Biochemist: The target here is a DUF2442 domain-containing protein from Pseudomonadota, and what catches my eye is an exposed phenylalanine where a strand runs out into a loop. A greasy aromatic ring like that is a natural anchor for a binder, and acidic side chains stand close by. The binder is a small helical protein of 72 residues. Here are the two sequences.

Target sequence: MYWDVKVVKPLSDYRIYVEVEDGRKGVFDMKPYLDRGIFRELKDVHYFNQVGIVFGAVTWPNEQDIAPETLLEEMRPLESVAT

Starting design: QRERLRRARKAFLAAAKAGDPEKALKSVISGRGGDPSEYDKLISKGFEIVDLSNMTLEELENYRKKAIEVLQ

Here is the predicted structure of the unmutated complex.
Amino acid sequence: MYWDVKVVKPLSDYRIYVEVEDGRKGVFDMKPYLDRGIFRELKDVHYFNQVGIVFGAVTWPNEQDIAPETLLEEMRPLESVAT
Amino acid sequence: QRERLRRARKAFLAAAKAGDPEKALKSVISGRGGDPSEYDKLISKGFEIVDLSNMTLEELENYRKKAIEVLQ
């Protein structure tokens, strides 16, 4: 699926770097979500750093995930800065 | 379709954490629209059933992809 995330890397300050299968790259800031329900667990930096990809979506081990539509709408594109 | 994938993702992670690899693999099959009875096909083809409860997300995703390759 062209929405699928192929790379995720944890960054400082509760951000993640992502690459999408269609070639888009960006940085997504999790701070707005850290007080919401199951996302409160992400405040622990050691847990935050366990982020991965499952079924093409950004996912944490206790089932926190980011809908691909939300990811694409809210991430800060890196390639738009270069071109 | 996306809701099926989201439900399957959650079920896979929960079953893996609970140490139930059969349920985890049936969730993989359901997520791609397959019948859970295809689990027997995995076993008949010699796919290795292992303990998933201590795997990282990267290891779990790789295990999921290997299962899909066997079923193709």
């Amino acid at each position: 699926m062209y929405w699928d995330v192929k790379v995720v890397k944890p960054l400082s300050d509760y951000r993640i770097y992502v690459e999408v299968e269609d070639g888009r790259k960006g940085v997504f800031d999790m701070k707005p979500y850290l007080d919401r329900g199951i996302f409160r667990e992400l405040k622990d930096v050691h847990y935050f750093n366990q982020v991965g990809i499952v079924f093409g979506a950004v996912t944490w081990p206790n089932e926190q995930d980011i809908a691909p539509e939300t990811l694409l709408e809210e991430m800060r594109p890196l390639e738009s800065v270069a071109t | 379709q996306r809701e099926r994938l989201r439900r399957a993702r959650k079920a896979f992670l929960a079953a893996a954490k609970a140490g139930d690899p059969e349920k985890a693999l049936k969730s993989v099959i359901s997520g791609r629209g397959g019948d859970p009875s295809e689990y027997d096909k995995l076993i008949s083809k010699g796919f290795e059933i292992v303990d998933l409860s201590n795997m990282t997300l990267e290891e779990l995703e790789n295990y999921r992809k290997k299962a899909i390759e066997v079923l193709q």

Structural biologist: That phenylalanine is F55 of the target. In the starting model, binder helix 1 lays L5, A8, R9 and F12 against it, and R64 reaches it from helix 4. Around it are two other kinds of surface. The target's D65, E69 and E63 form an acidic flank facing the basic residues of helix 1, while G52, V54, W60 and P61 make a mostly nonpolar patch that holds the binder's L57. Keep in mind that the structures and the changes in binding we discuss are all computed; none has been measured.

Biochemist: Then the starting design is our first current lead. Take K17Y, near the end of helix 1. Does it undermine what the lead already does well against the target?

Structural biologist: Yes, it is predicted to undermine it, and by a wide margin. K17 hydrogen-bonds to the target's N62. With Y17 the model no longer settles on a reliable placement, so there are no new contacts to read. A plausible reason is that a bulky aromatic ring is a poor stand-in for a slim, charged chain here. The lead is unchanged.

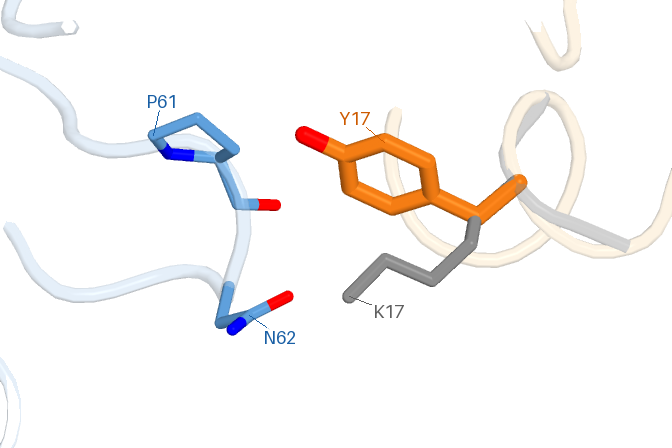
K17Y on the binder, laid onto the earlier design's pose, with the old side chain in gray, the new one in orange and target residues P61 and N62 in blue. Throughout, dashed lines are the polar contacts of just the one model drawn; the description keeps to bonds found in a majority of the models.

Biochemist: Next, R9V, in the middle of helix 1. Does it leave the binder's affinity intact?

Structural biologist: No, predicted affinity drops sharply. R9 does two jobs: it lies against V54, F55 and A57 of the target, and it forms a salt bridge with the target's D65. The V9 mutant has no dependable modelled pose. Valine is shorter and uncharged, so it cannot form that salt bridge, which probably accounts for at least part of the loss. The starting design stays in front.

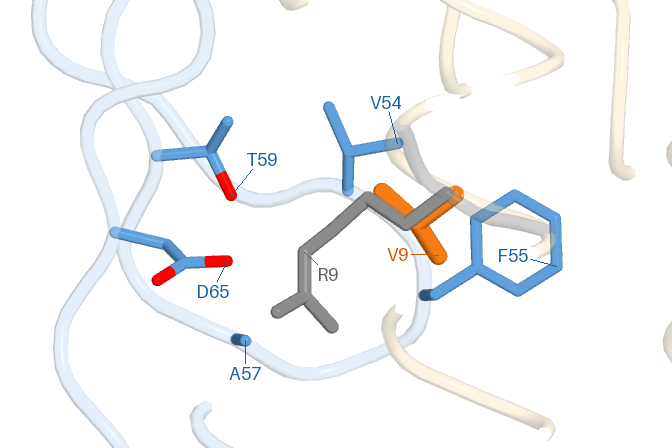
R9V on the binder, laid onto the earlier design's pose, with target residues including V54, F55, A57 and D65.

Biochemist: What about A14N, further along the same helix? Does it favour or disfavour binding?

Structural biologist: It strongly disfavours binding, according to the prediction. That is a large effect for a residue whose only neighbour on the target is E63, and a distant one at that. The N14 mutant is not placed with any confidence, and the old contacts don't explain why. At most, one can infer that asparagine adds polar bulk without a charge to attract E63. The lead stands.

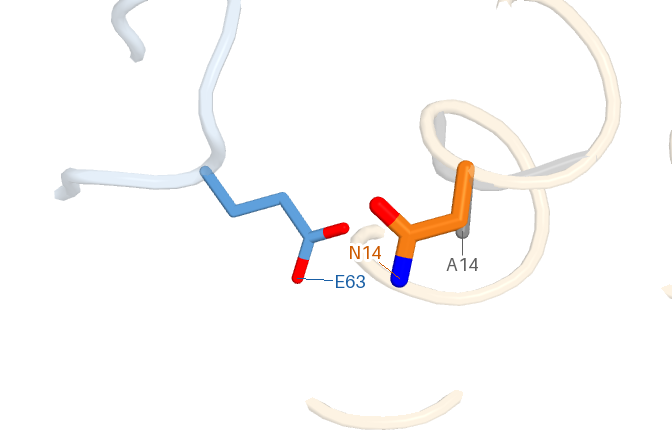
A14N on the binder, laid onto the earlier design's pose, with target residue E63.

Biochemist: Now a pair at the start of helix 1, R2K with R6H. Is complex formation favoured or disfavoured?

Structural biologist: Disfavoured, and heavily so in the prediction. In the lead, R2 rests on the target's E69 and forms a salt bridge with it, and R6 forms one with D65. Neither new side chain has a trustworthy position. Histidine is often uncharged at neutral pH, so H6 may be a weaker partner for D65, whereas K2 keeps its positive charge. Since the two changed together, the loss can't be assigned to either. The lead is kept.

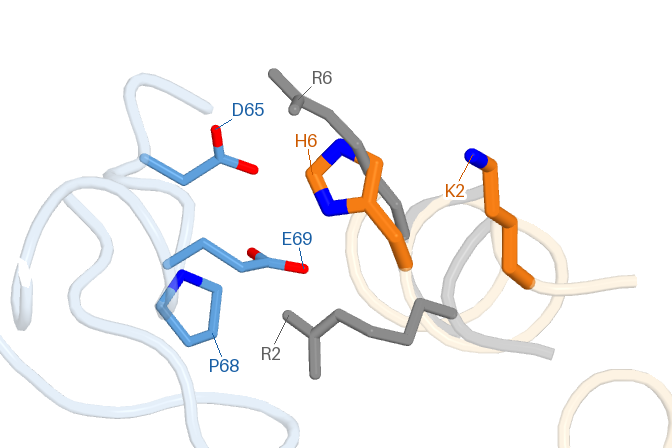
R2K and R6H on the binder, laid onto the earlier design's pose, with target residues D65, P68 and E69.

Biochemist: Another helix 1 pair: K10E and L13D. How does that mutant compare with the current lead?

Structural biologist: It is predicted to bind far worse. K10 forms a salt bridge with the target's D65 and hydrogen-bonds to the backbone of E63, while L13 lies against E63. Both replacements bring negative charge towards an already acidic stretch, so repulsion is the likely problem. No confident arrangement emerges, and the pair doesn't show which change hurts more. We return to the starting design.

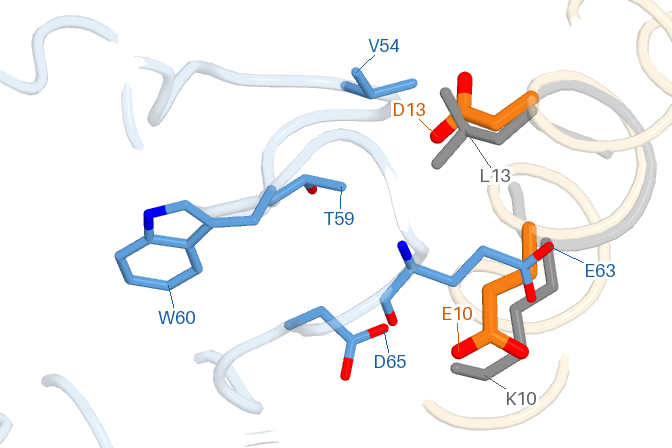
K10E and L13D on the binder, laid onto the earlier design's pose, with target residues including V54, E63 and D65.

Biochemist: Let's bring in helix 4, with R9A on helix 1 and L57K on helix 4. Does this pair undermine what the lead does well?

Structural biologist: Yes, badly, as far as the model can tell. R9 supplies the D65 salt bridge and the contacts with V54, F55 and A57. L57 sits on G52, V54, W60 and P61 of the target. Alanine is too short and neutral to replace the arginine, and lysine puts a charge where a greasy side chain had been. Either could be costly, but the mutant has no reliable pose and the two effects can't be separated. It is set aside.

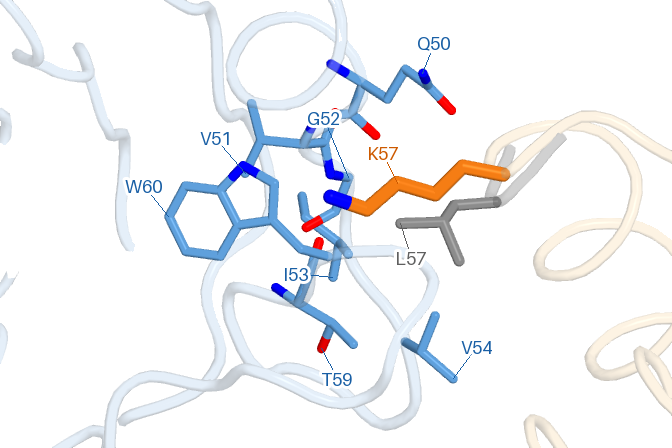
L57K on the binder, laid onto the earlier design's pose, with target residues including G52, V54 and W60.

Biochemist: Then consider position 57 alone, with L57S. Is affinity left intact?

Structural biologist: No, affinity is predicted to drop, though less drastically than for that pair. The leucine's contacts with G52, V54, W60 and P61 can no longer be read with confidence once serine is there. Serine is small and polar, so it probably fills this nonpolar patch poorly. The lead keeps its leucine.

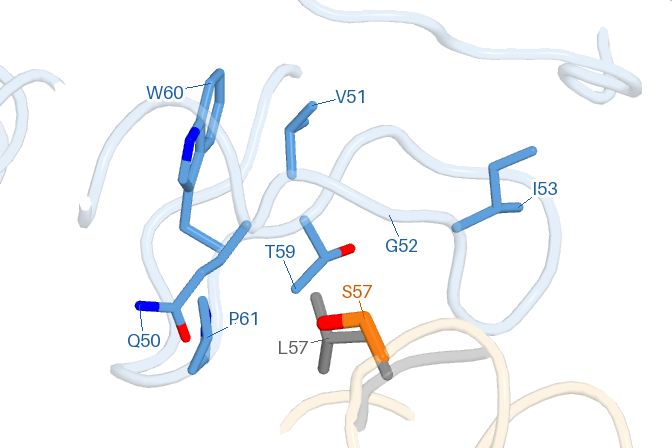
L57S on the binder, with target residues including G52, W60 and P61.

Biochemist: Back on helix 1, L13T also stands alone. Does it favour or disfavour binding?

Structural biologist: It disfavours binding by a large predicted margin. L13 lies against the target's E63, and T13 has no confidently modelled contacts to compare. Threonine is smaller and more polar than leucine, so a loss of greasy surface is a reasonable inference. L13 stays.

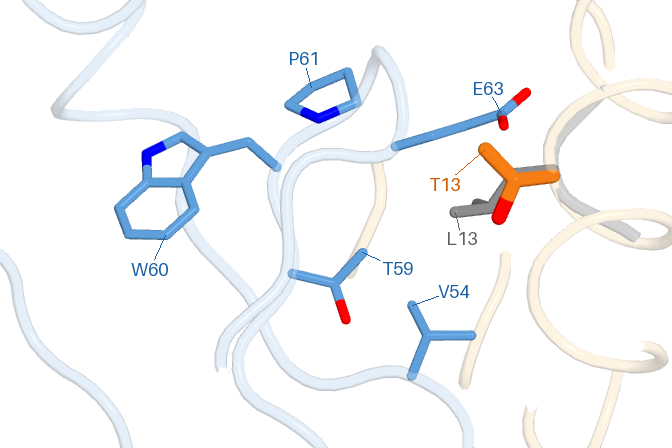
L13T on the binder, laid onto the earlier design's pose, with target residues including V54, W60 and E63.

Biochemist: How about R2Y together with L13I? Is complex formation favoured or disfavoured?

Structural biologist: Neither; predicted formation is about the same as for the lead. Y2 gives up the salt bridge with E69 but settles against A67 and P68 of the target. I13 shifts from E63 to V54. Elsewhere, K17 gains a hydrogen bond to the backbone of P61, while L5 loses its contact with F55. It looks as though new nonpolar contacts offset what is lost, though the pair can't tell us what each change contributes. With no predicted gain, the starting design remains the lead.

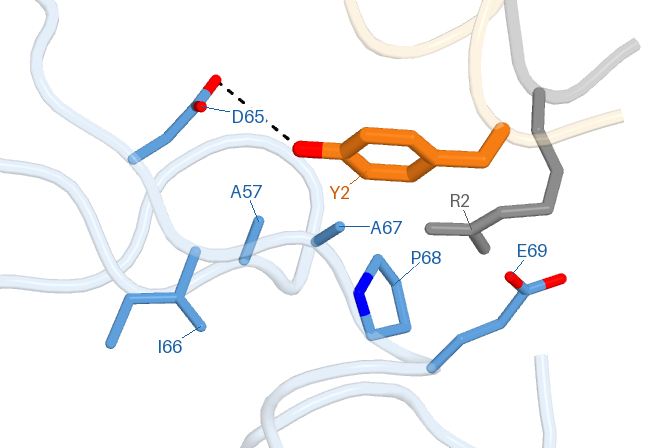
R2Y on the binder, with target residues including A67, P68 and E69.

Biochemist: And R2I by itself? How does it compare with the lead?

Structural biologist: It is predicted to bind worse. Isoleucine can't form the salt bridge that R2 makes with the target's E69, and the model offers no confident substitute contact. Tyrosine lacks the charge too, but its large ring found A67 and P68 in the previous model; isoleucine offers no such ring. That may be the difference, although L13I was also present there. R2 is retained.

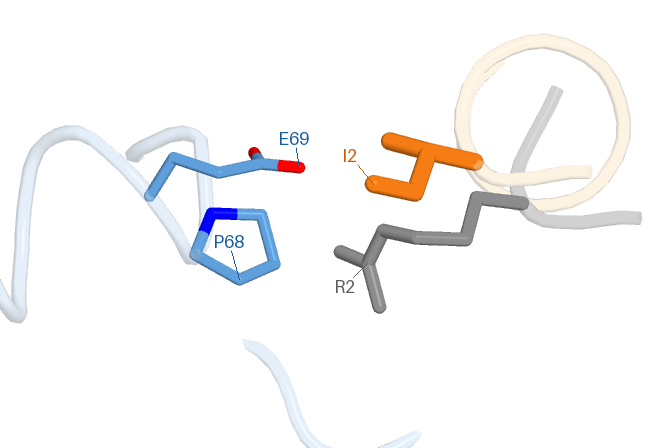
R2I on the binder, with target residues P68 and E69.

Biochemist: Now L13M on helix 1 with R64H on helix 4. Does the pair undermine the lead's strengths?

Structural biologist: Yes, severely, by prediction. L13 had been against E63 and R64 against F55, and neither replacement has a dependable pose. Methionine is still greasy, while histidine is shorter than arginine and often neutral, so R64H is the more drastic change chemically. That doesn't prove it is the cause. The lead is unaltered.

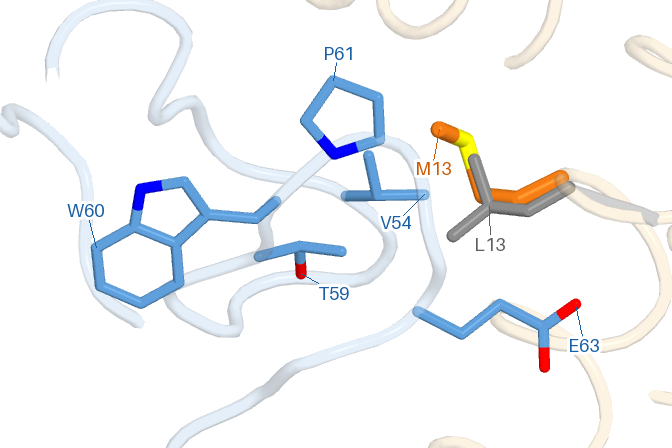
L13M on the binder, laid onto the earlier design's pose, with target residues including V54, W60 and E63.

Biochemist: Next is A14K, with R32S on helix 2. Does the binder's affinity stay intact?

Structural biologist: No, affinity is predicted to increase. K14, like A14 before it, only just reaches the target's E63, and position 32 has no steady contact with the target either way. The model even loses the contact between L5 and F55. A positive charge near the acidic E63 is a sensible inference for the gain, but the contacts don't establish it, and R32S came along too. Both replacements are carried forward in a new lead.

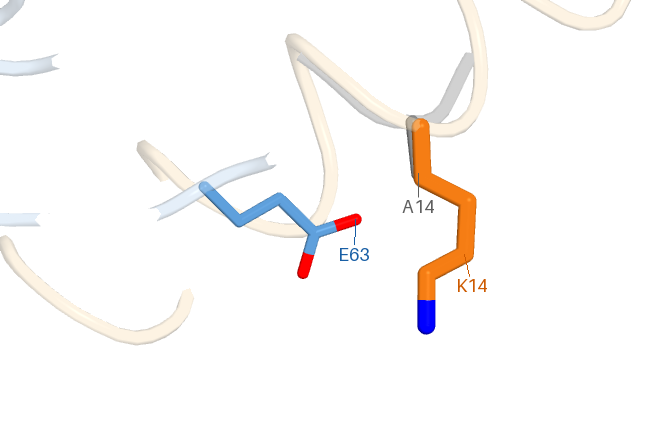
A14K on the binder, with target residue E63.

Biochemist: On that new lead, take R64L in helix 4. Does it favour or disfavour binding?

Structural biologist: It disfavours binding, in a plain predicted loss. R64 lies against the target's F55, and the leucine version has no confident pose. One might expect leucine to suit a phenylalanine, yet it is shorter than arginine and carries no charge. Which of those matters isn't visible in the contacts. R64 stays.

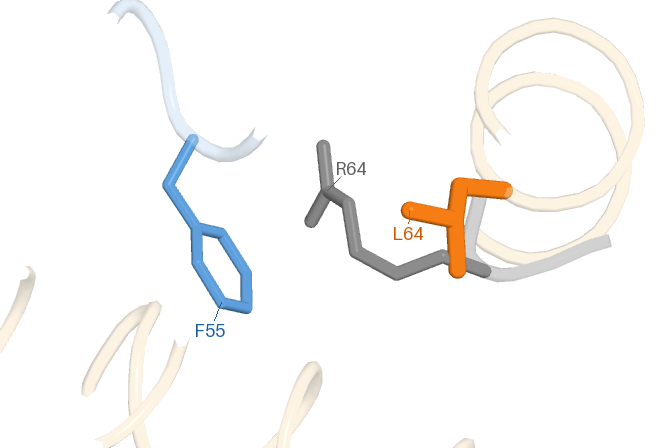
R64L on the binder, with target residue F55.

Biochemist: Methionine is longer and more flexible. With R64M, is complex formation favoured or disfavoured?

Structural biologist: Disfavoured again, to a similar plain degree in the prediction. This time M64 keeps its contact with F55, so touching that ring is evidently not enough. The model loses the salt bridge between R6 and D65, as well as F12's contact with F55. Leucine and methionine both lack arginine's positive charge, which may be what they have in common, though no charged partner for R64 appears in the model. The lead holds.

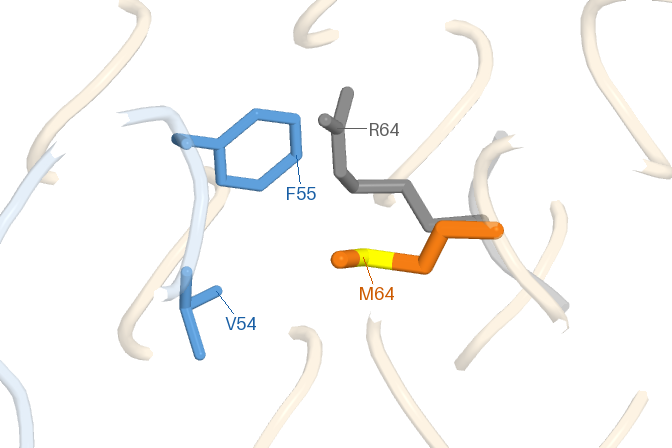
R64M on the binder, with target residues V54 and F55.

Biochemist: Another pair across the two helices: F12L on helix 1 and E61D on helix 4. How does it compare with the lead?

Structural biologist: It is predicted to bind better. L12 has a looser hold on V54 and F55 than F12 had. D61, however, sits against V54 and hydrogen-bonds to the backbone of F55, where E61 in the current lead made only marginal contact. L5 also regains F55, and K17 gains a hydrogen bond to the backbone of P61. Perhaps the shorter acid fits better beside the strand, but the pair doesn't isolate it. Both replacements join the lead.

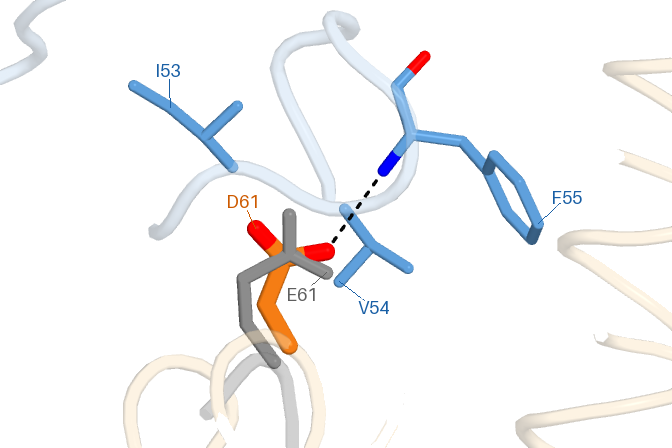
E61D on the binder, with target residues I53, V54 and F55.

Biochemist: With those in place, consider L5V on helix 1. Does it undermine what the lead does well?

Structural biologist: No, it is predicted to build on it. V5 rests on the target's F55 just as L5 did, so the listed contact is the same before and after. Valine is smaller but still greasy, and perhaps it fits more comfortably beside the ring. The contacts themselves don't show where the improvement comes from. V5 is carried forward.

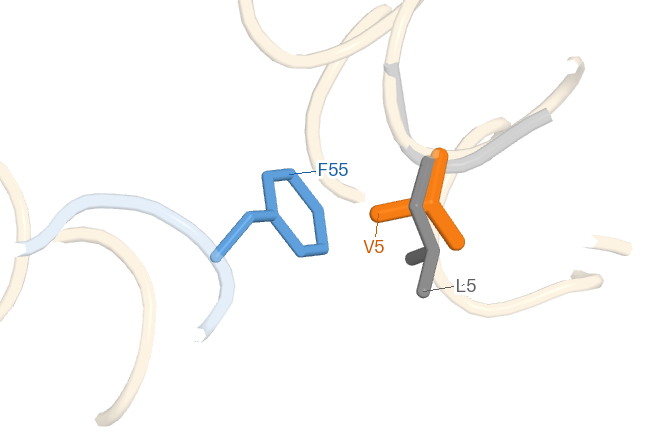
L5V on the binder, with target residue F55.

Biochemist: Q1S is at the very start of the chain, in a loop. Is affinity left intact?

Structural biologist: No, it is predicted to increase. Neither Q1 nor S1 has a steady contact with the target, so the interface gives no explanation, and I wouldn't build a rule on it. S1 enters the lead all the same.

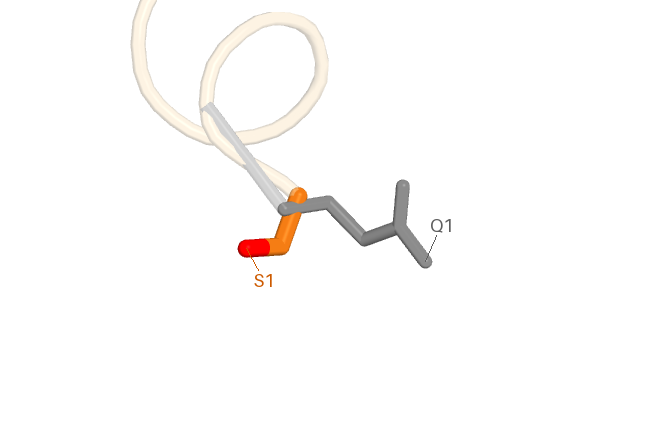
Q1S on the binder, with no target residue close enough to be drawn.

Biochemist: R2Y returns, this time with L57N on helix 4. Does the pair favour or disfavour binding?

Structural biologist: It disfavours binding strongly, the model suggests. In the current lead, R2 touches W3 as well as E69 of the target and keeps its salt bridge with E69. L57 reaches G52, V54, T59, W60 and P61. The mutant has no reliable pose. Polar asparagine in that largely nonpolar patch is a likely contributor, especially as R2Y was tolerated alongside L13I, but the background has changed and the pair leaves room for doubt. The lead stays put.

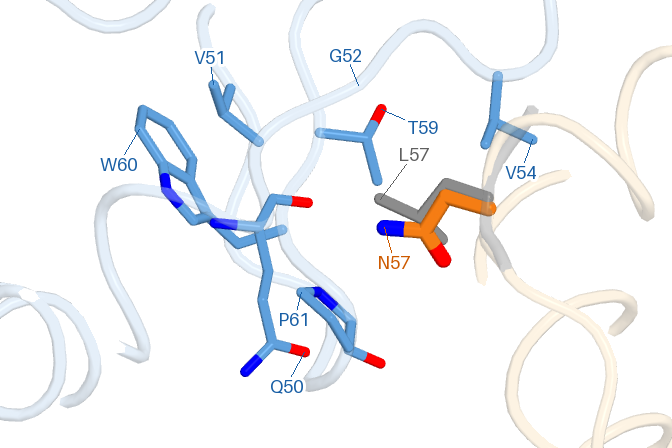
L57N on the binder, laid onto the earlier design's pose, with target residues including G52, V54, W60 and P61.

Biochemist: And R2D with V5A, both on helix 1? Is complex formation favoured or disfavoured?

Structural biologist: Disfavoured, by a plain predicted margin. D2 loses the salt bridge with E69 and W3's company, keeping only a faint contact with P68. A5 has a weaker hold on F55 than V5. K10 gains a hydrogen bond to the backbone of E63, which evidently doesn't compensate. Aspartate has the same charge as E69, and alanine offers less greasy surface, so both may contribute. The lead is retained.

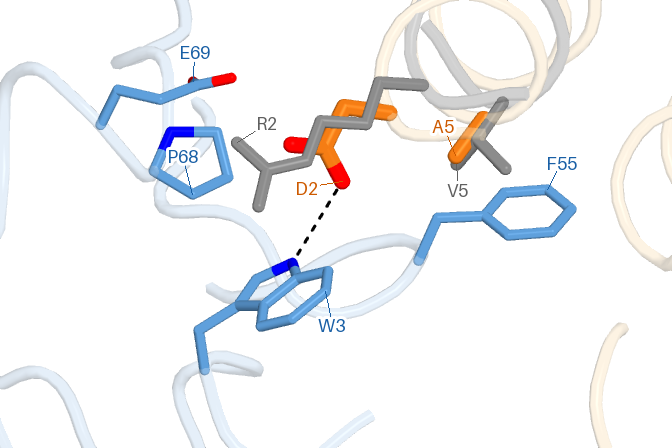
R2D and V5A on the binder, with target residues W3, F55, P68 and E69.

Biochemist: So which design comes out best overall?

Structural biologist: The one that took in Q1S. It also carries L5V, F12L, A14K, R32S and E61D, and it is predicted to bind far better than the starting design, with a confidently modelled interface. In that model K14 now forms a salt bridge with the target's E63, and K17 hydrogen-bonds to both N62 and the backbone of P61.

Final design: SRERVRRARKALLKAAKAGDPEKALKSVISGSGGDPSEYDKLISKGFEIVDLSNMTLEELDNYRKKAIEVLQ

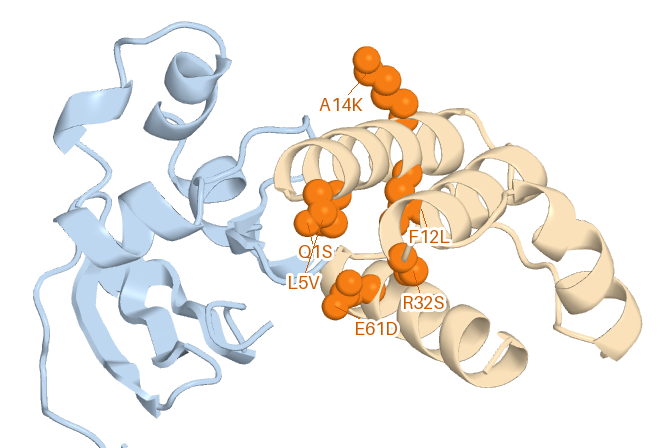
The whole final complex, with the target in pale blue, the binder in pale orange and the side chains that differ from the start as orange spheres.

Biochemist: What, then, does this target want from a binder?

Structural biologist: The predictions favor a basic helix 1 along the acidic flank. R9 is the clearest case: it pairs with D65 while covering V54 and F55, and valine alone is predicted to be very costly. R2 suits E69; isoleucine is worse there, while tyrosine's fate depends on what accompanies it. Keeping R6, K10 and K17 is also favored, though R6 and K10 were changed only in pairs. Lysine at 14 looks useful near E63, with the caveat that it arrived with R32S.

Between those charges, the predictions favor greasy side chains. Valine at 5 suits F55. Position 13 wants a nonpolar residue: threonine is poor, isoleucine appears tolerable, and methionine is unresolved. On helix 4, L57 belongs in the patch around W60 and P61, where serine alone is worse and the pairs containing lysine or asparagine fare worse still. R64 is better left as arginine, even though methionine can also touch F55. D61 appears well placed against F55's backbone, but its benefit can't be separated from that of F12L.

What to avoid is negative charge facing E63, D65 or E69, and small or polar replacements in the greasy contacts. The gain from Q1S remains unexplained, and whether any of these designs truly binds is still unknown.